Scientist: The target is a 4-hydroxybenzoyl-CoA thioesterase from the Terrabacteria group, possibly one domain of it.

Its sequence is: MPLDLPVPFDESFDALYGLQIVELGEERAIARVPVSNAIKQPLGLVHGGVFCAMAESLASHATAAVEFPRGNSVRGLSNQTSFIRPITEGTVHATALRRHRGRTTWIWDVEITDDRERLCAVSRMTIAVRPAPGPSRDSRS

The starting 65-residue minibinder is: SAAVERKKRALQEEFYKLFYQIEKTARAKNHAGGKDPDINRKNDELVRELHANLKEFKDYWRANP

Predicted structure:
Amino acid sequence: MPLDLPVPFDESFDALYGLQIVELGEERAIARVPVSNAIKQPLGLVHGGVFCAMAESLASHATAAVEFPRGNSVRGLSNQTSFIRPITEGTVHATALRRHRGRTTWIWDVEITDDRERLCAVSRMTIAVRPAPGPSRDSRS
Amino acid sequence: SAAVERKKRALQEEFYKLFYQIEKTARAKNHAGGKDPDINRKNDELVRELHANLKEFKDYWRANP
């Protein structure tokens, strides 16, 4: 049974800031975002919120790739991002490394780098994992 | 190229669709206590499709950085 997404990807937030997921592995995931004025704050730097969004999306999706097949739901619990160096051009790169996989919690460290591989932000993402709830009677189609 | 970028986007959209389908099927499987063989079979098929899509996605990015 083919299902359309509840929100078409092209209308989603990840598409709005240009998220390109490059790799989704169980212990490592990679994404990038090309820089454009649309993701900058008015003074010319990529908005720090873009780094936060990349970290959350990458960690959540990498966790979901493992946990959805196991019958679990996945939800971001904590996003702690520290900003180190601005980015103004090129491409924003995110690399997520899993630090912990527990029964109810995954923890990822995400590094944001520029095209020269300089560290621009670091994030600790905590992902909550729970059994997926049952469908409602009205969700069947 | 524009064609390459369209394909990358399509492969990404495909795994989102698979994520959604797997999550919905997993809800139904959990509701049935894991005892409905038709739901179990559908879940296994979707998981195989997801793994194939993620491999194709990784291979395509490697070939088209």

Where does it sit?

Colleague: Two binder helices cover a site that includes the target's helical Phe9, His61, Phe68 and Pro69, its strand from Gln20 to Leu24, and loops near both ends. All structures and binding outcomes here are computed, not measured.

Scientist: Binder Gln12 hydrogen-bonds to the backbone of target Leu19 and Ile21. Could you check whether glutamine 12 to isoleucine gives the target a stronger partner?

Colleague: No, a weaker one is predicted. Isoleucine rests against target Phe9 and Ile21, but its side chain cannot form those hydrogen bonds, which probably explains the loss.

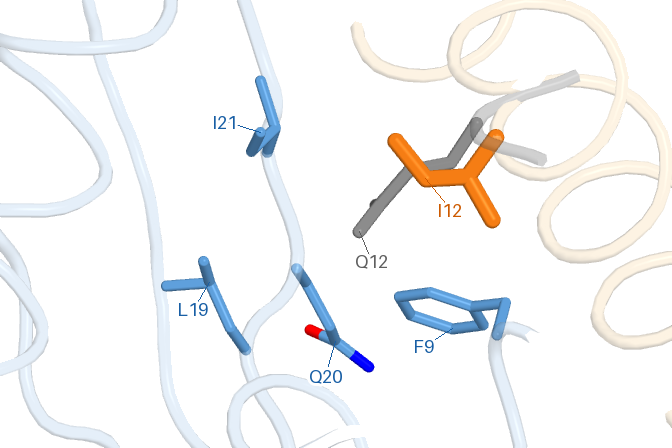
Glutamine 12 to isoleucine, with the old side chain gray, the new one orange, and target residues including Leu19 and Ile21 blue. Throughout, dashed lines are the polar contacts of just the one model drawn; only those that persist from model to model count as bonds in the text.

Scientist: Binder Phe15 touches target Ile21 and Leu24, and binder Phe19 meets target His61, Ala65 and Phe68. What would you anticipate from phenylalanine 15 to isoleucine with phenylalanine 19 to arginine?

Colleague: A large decline in predicted binding. The isoleucine only grazes target Leu24, while the arginine hydrogen-bonds to target His61. Removing both rings likely strips too much hydrophobic surface.

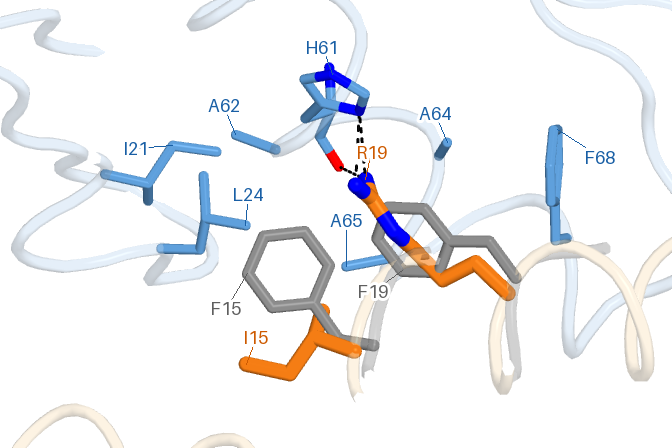
Phenylalanine 15 to isoleucine and phenylalanine 19 to arginine, near target Leu24, His61 and Phe68.

Scientist: Binder Arg27 lies along target Pro133 to Pro135. Does arginine 27 to lysine, with phenylalanine 15 to isoleucine, make the binder stickier?

Colleague: No, about equally sticky in the predictions. The lysine shifts to target Ala132 and Pro133. Binder Ile15 again makes little contact, perhaps tolerably because binder Phe19 remains.

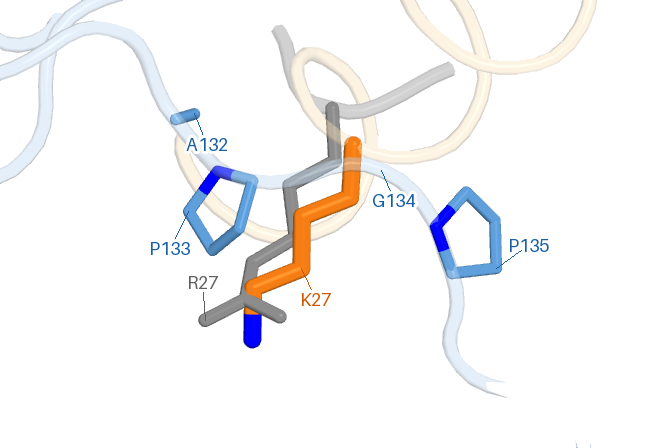
Arginine 27 to lysine, beside target Ala132 through Pro135.

Scientist: Binder Glu5 hydrogen-bonds to target Gln20, and binder Phe57 covers target Ile21 and Val22. Does glutamate 5 to alanine with phenylalanine 57 to serine improve binding?

Colleague: No, it's predicted to be roughly neutral. Both new residues largely leave the interface, suggesting the old contacts are dispensable.

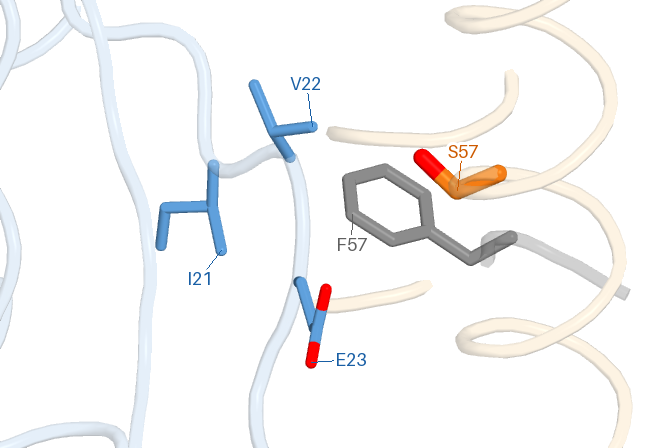
Phenylalanine 57 to serine, beside target Ile21 and Val22.

Scientist: Binder Tyr16 contacts target Leu5, Phe9 and His61. Is the tyrosine 16 to aspartate variant an upgrade or a downgrade?

Colleague: Neither; a sideways move, as modelled. Aspartate still reaches target Leu5 and Phe9, so the ring seems unnecessary.

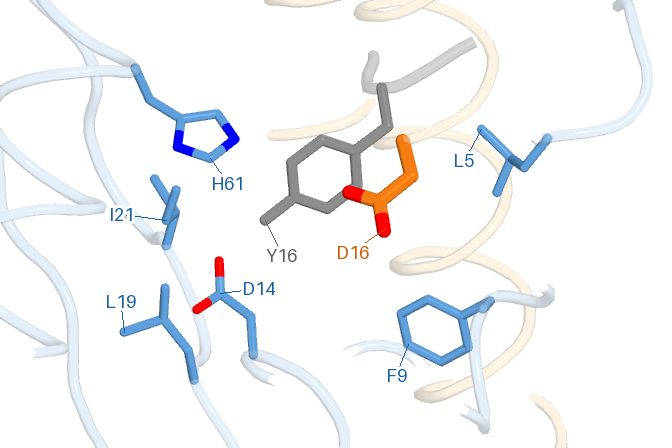
Tyrosine 16 to aspartate, among target Leu5, Phe9 and His61.

Scientist: Binder Glu5 still meets target Gln20, and binder Phe19 the patch around target Phe68. Could you check whether glutamate 5 to arginine with phenylalanine 19 to arginine makes a stronger partner than the parent sequence?

Colleague: No, an equivalent one is expected. Binder Arg5 has no lasting contact, while binder Arg19 hydrogen-bonds to target His61 and touches target Ala64 and Phe68. The binder can apparently spare Phe15 or Phe19, but not both.

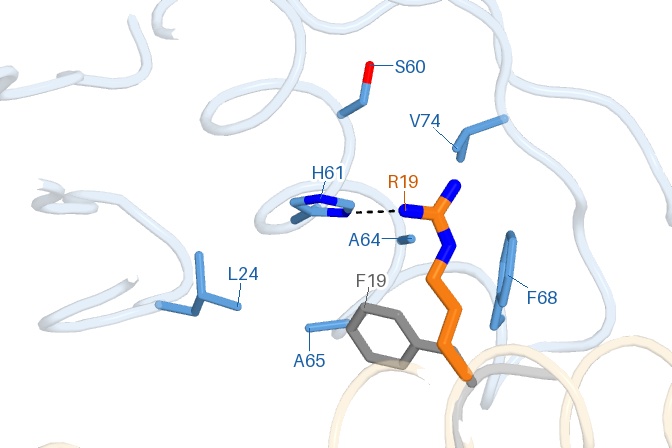
Phenylalanine 19 to arginine, near target His61, Ala64 and Phe68.

Scientist: Binder Leu50 grazes target Ala65 and Pro69, and binder Tyr16 leans on target Leu5, Phe9 and His61. What would you expect from tyrosine 16 to histidine with leucine 50 to phenylalanine?

Colleague: A predicted decline. The histidine hydrogen-bonds to target His61 and the phenylalanine meets target Ala65. Since position 16 tolerates aspartate, bulk at 50 may be responsible, though neither mutation is isolated.

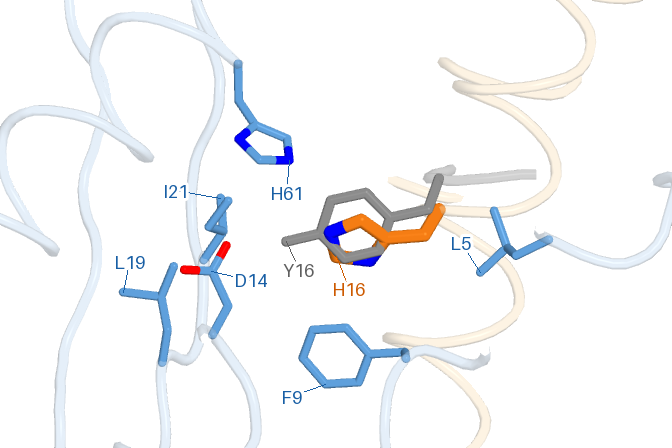
Tyrosine 16 to histidine, among target Leu5, Phe9 and His61.

Scientist: Binder Ile22 touches target Phe68 and Pro69, and binder Arg27 the target's Pro133 loop. Does isoleucine 22 to valine with arginine 27 to glycine make the binder stickier?

Colleague: Yes, stickier by prediction, and this becomes the parent sequence. The valine keeps target Phe68, and the glycine hardly reaches the loop. Binder Gln21 and Glu23 gain hydrogen bonds to the target's Leu3 backbone and Ser73, respectively. Smaller side chains may let the helix settle better.

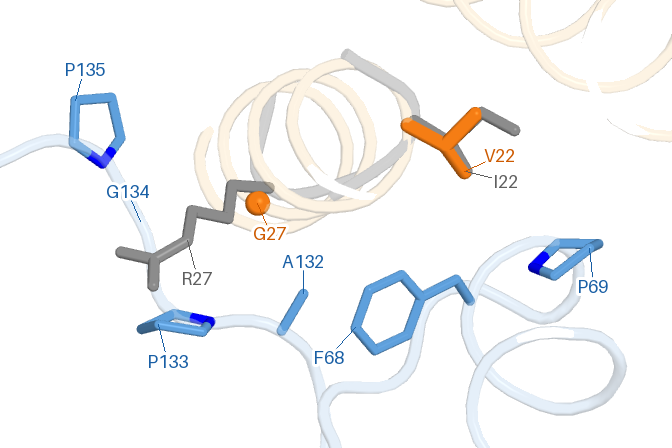
Isoleucine 22 to valine and arginine 27 to glycine, with target Phe68, Pro69 and Pro133.

Scientist: Binder Lys17 touches target Leu5, and binder Phe57 target Ile21 and Val22. Does lysine 17 to tyrosine with phenylalanine 57 to leucine improve binding?

Colleague: No, the computed effect is roughly neutral. The tyrosine moves to target Leu3 and the leucine retains target Ile21, plausibly an even trade.

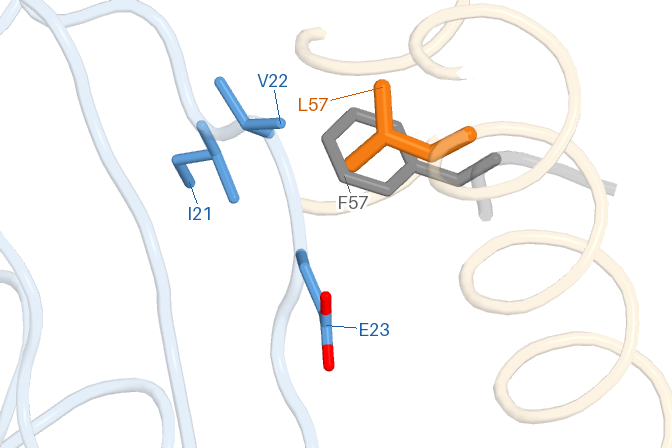
Phenylalanine 57 to leucine, beside target Ile21 and Val22.

Scientist: Binder Lys29 has no stable contact, and binder His51 only brushes target Pro69. Is lysine 29 to arginine with histidine 51 to arginine an upgrade or a downgrade?

Colleague: Neither; a predicted sideways move. Both arginines stay just as peripheral, which is probably why.

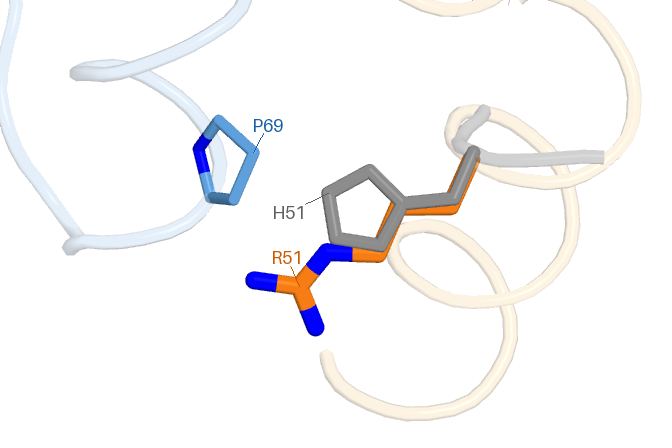
Histidine 51 to arginine, near target Pro69.

Scientist: Binder Glu23 lies against target Phe68 and hydrogen-bonds to target Ser73. Could you check whether glutamate 23 to methionine gives a stronger partner?

Colleague: No, a weaker one, as modelled. Methionine keeps the ring contact but loses the hydrogen bond, suggesting this spot wants a good acceptor for the serine hydroxyl.

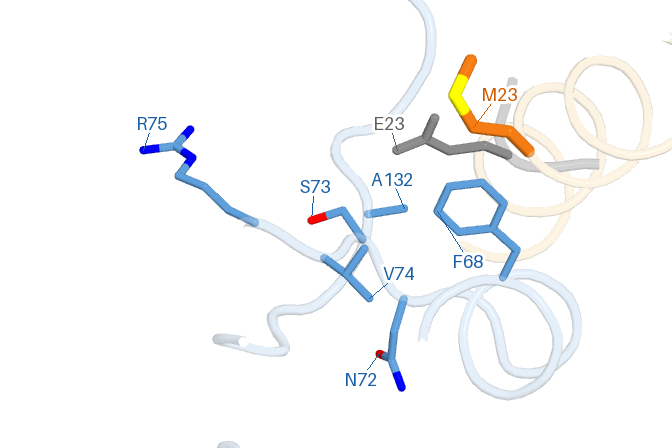
Glutamate 23 to methionine, near target Phe68 and Ser73.

Scientist: Binder Lys24 touches target Leu3, and binder Ala26 target Gly71. What would you anticipate from lysine 24 to tryptophan with alanine 26 to phenylalanine?

Colleague: A steep predicted decline. The tryptophan reaches target Met1, Pro2 and Pro135, and the phenylalanine adds target Phe68 and Pro69. But binder Asn30 loses its hydrogen bonds to the target backbone at Gly71 and Ala132, so the rings may wedge this end away.

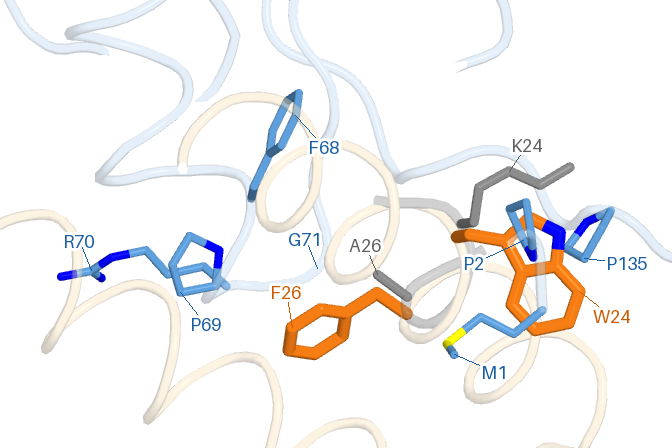
Lysine 24 to tryptophan and alanine 26 to phenylalanine, with target Pro2, Phe68 and Gly71.

Scientist: Binder Lys8 sits near the similarly charged target Arg32, and binder Gln21 touches target Pro2 and hydrogen-bonds to the target's Leu3 backbone. Does lysine 8 to glutamate with glutamine 21 to valine make the binder stickier?

Colleague: No, it's predicted to be less sticky. The glutamate forms no salt bridge, and the valine touches target Leu3 without a hydrogen bond. That loss may outweigh any relief from repulsion.

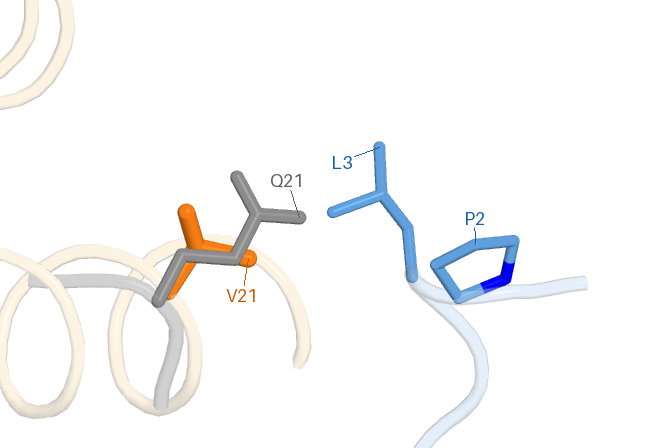
Glutamine 21 to valine, beside target Pro2 and Leu3.

Scientist: In the parent sequence, binder Gln21 has that backbone bond and binder Leu50 rests on target Pro69. Does glutamine 21 to glutamate with leucine 50 to tyrosine improve binding?

Colleague: No, it makes predicted binding far worse. The glutamate keeps the bond, and the tyrosine adds hydrogen bonds to the target backbone at Ala64 and Ala65. Binder Glu23 loses its bond to target Ser73, but the contacts don't explain so large a drop.

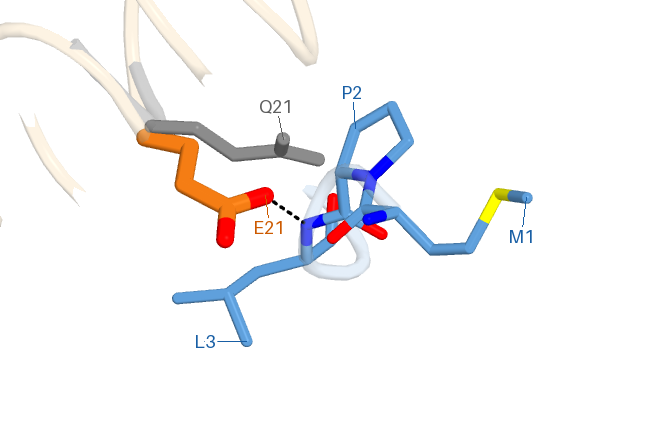
Glutamine 21 to glutamate, beside target Met1, Pro2 and Leu3.

Scientist: Binder Asn43 makes no consistent contact. Is the asparagine 43 to phenylalanine variant an upgrade or a downgrade?

Colleague: A predicted upgrade, and the new parent sequence. The phenylalanine reaches target Pro69, likely helping because aromatic faces fit well against proline rings.

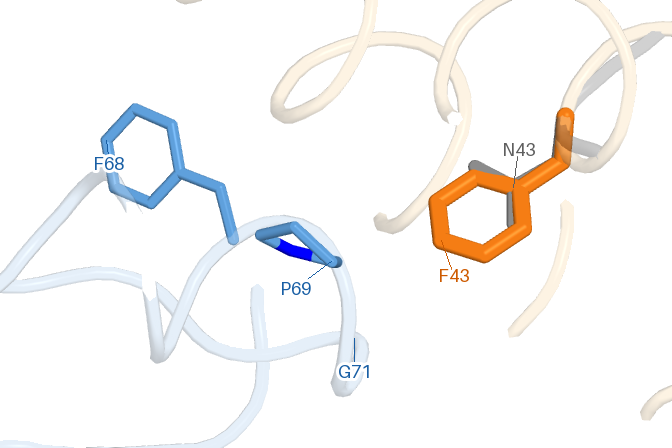
Asparagine 43 to phenylalanine, near target Phe68, Pro69 and Gly71.

Scientist: Binder Phe57 still covers target Ile21 and Val22. Could you check whether phenylalanine 57 to isoleucine gives a stronger partner?

Colleague: No, an equivalent one is predicted, so the parent sequence stays. Isoleucine holds only target Val22, again suggesting a tolerant position.

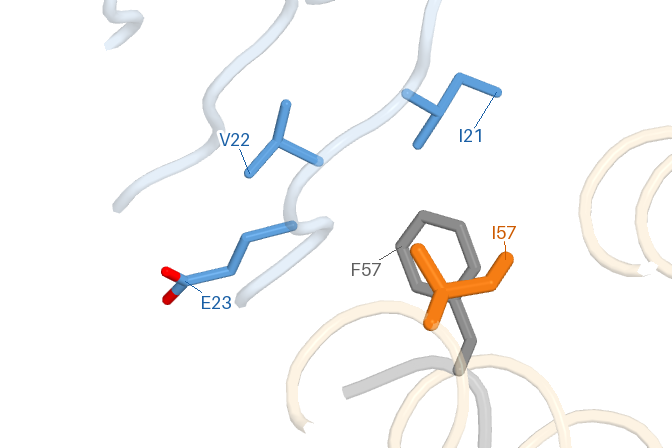
Phenylalanine 57 to isoleucine, beside target Ile21 and Val22.

Scientist: Binder Phe15 meets that same strand at target Ile21 and Leu24. What would you expect from phenylalanine 15 to methionine together with phenylalanine 57 to isoleucine?

Colleague: A predicted improvement, and both mutations are kept. The methionine touches target Ile21 and the isoleucine target Val22, while binder Gln12 gains target Phe9 and Gln20. Since the isoleucine alone is neutral, methionine appears to make the difference in this pairing, perhaps because its flexibility lets neighbours fit closer.

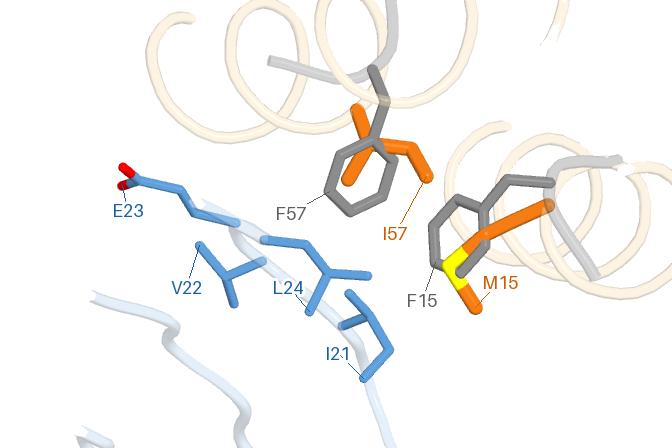
Phenylalanine 15 to methionine and phenylalanine 57 to isoleucine, along target Ile21 through Leu24.

Scientist: Which variant is best overall?

Colleague: That one, predicted to bind far better than the start. It carries Met15, Val22, Gly27, Phe43 and Ile57.

Its sequence is: SAAVERKKRALQEEMYKLFYQVEKTAGAKNHAGGKDPDINRKFDELVRELHANLKEIKDYWRANP

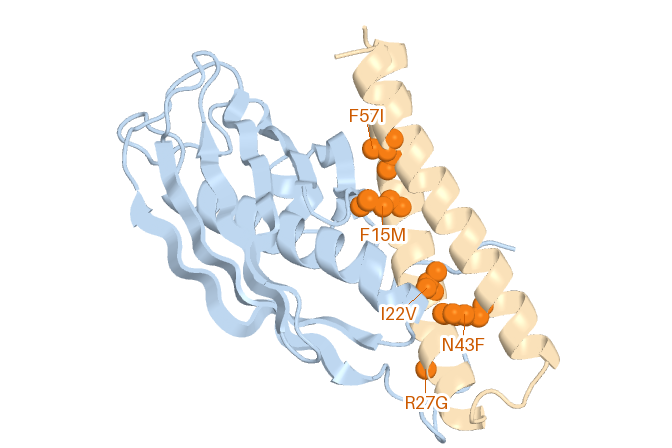
The final complex, with the target pale blue, the binder pale orange, and side chains that differ from the start as orange spheres.

Scientist: So what does this target want from a binder?

Colleague: The predictions favor hydrophobic packing framed by hydrogen bonds. On the binder, that means methionine at 15 against target Ile21, phenylalanine at 19 against target His61 and Phe68, and an aromatic ring at 43 on target Pro69. Smaller residues at 22 and 27 are favored as a pair, while 57 is permissive.

The best-supported polar contacts are binder Gln12 to the target backbone and binder Glu23 to target Ser73. Binder Gln21 and Asn30 also look worth keeping, on less direct evidence.

The predictions disfavor hydrophobic replacements at binder positions 12 and 23, and isoleucine at 15 combined with arginine at 19. Variants with large rings at both 24 and 26, or with a ring at 50 alongside another mutation, also fare worse, even when they add contacts.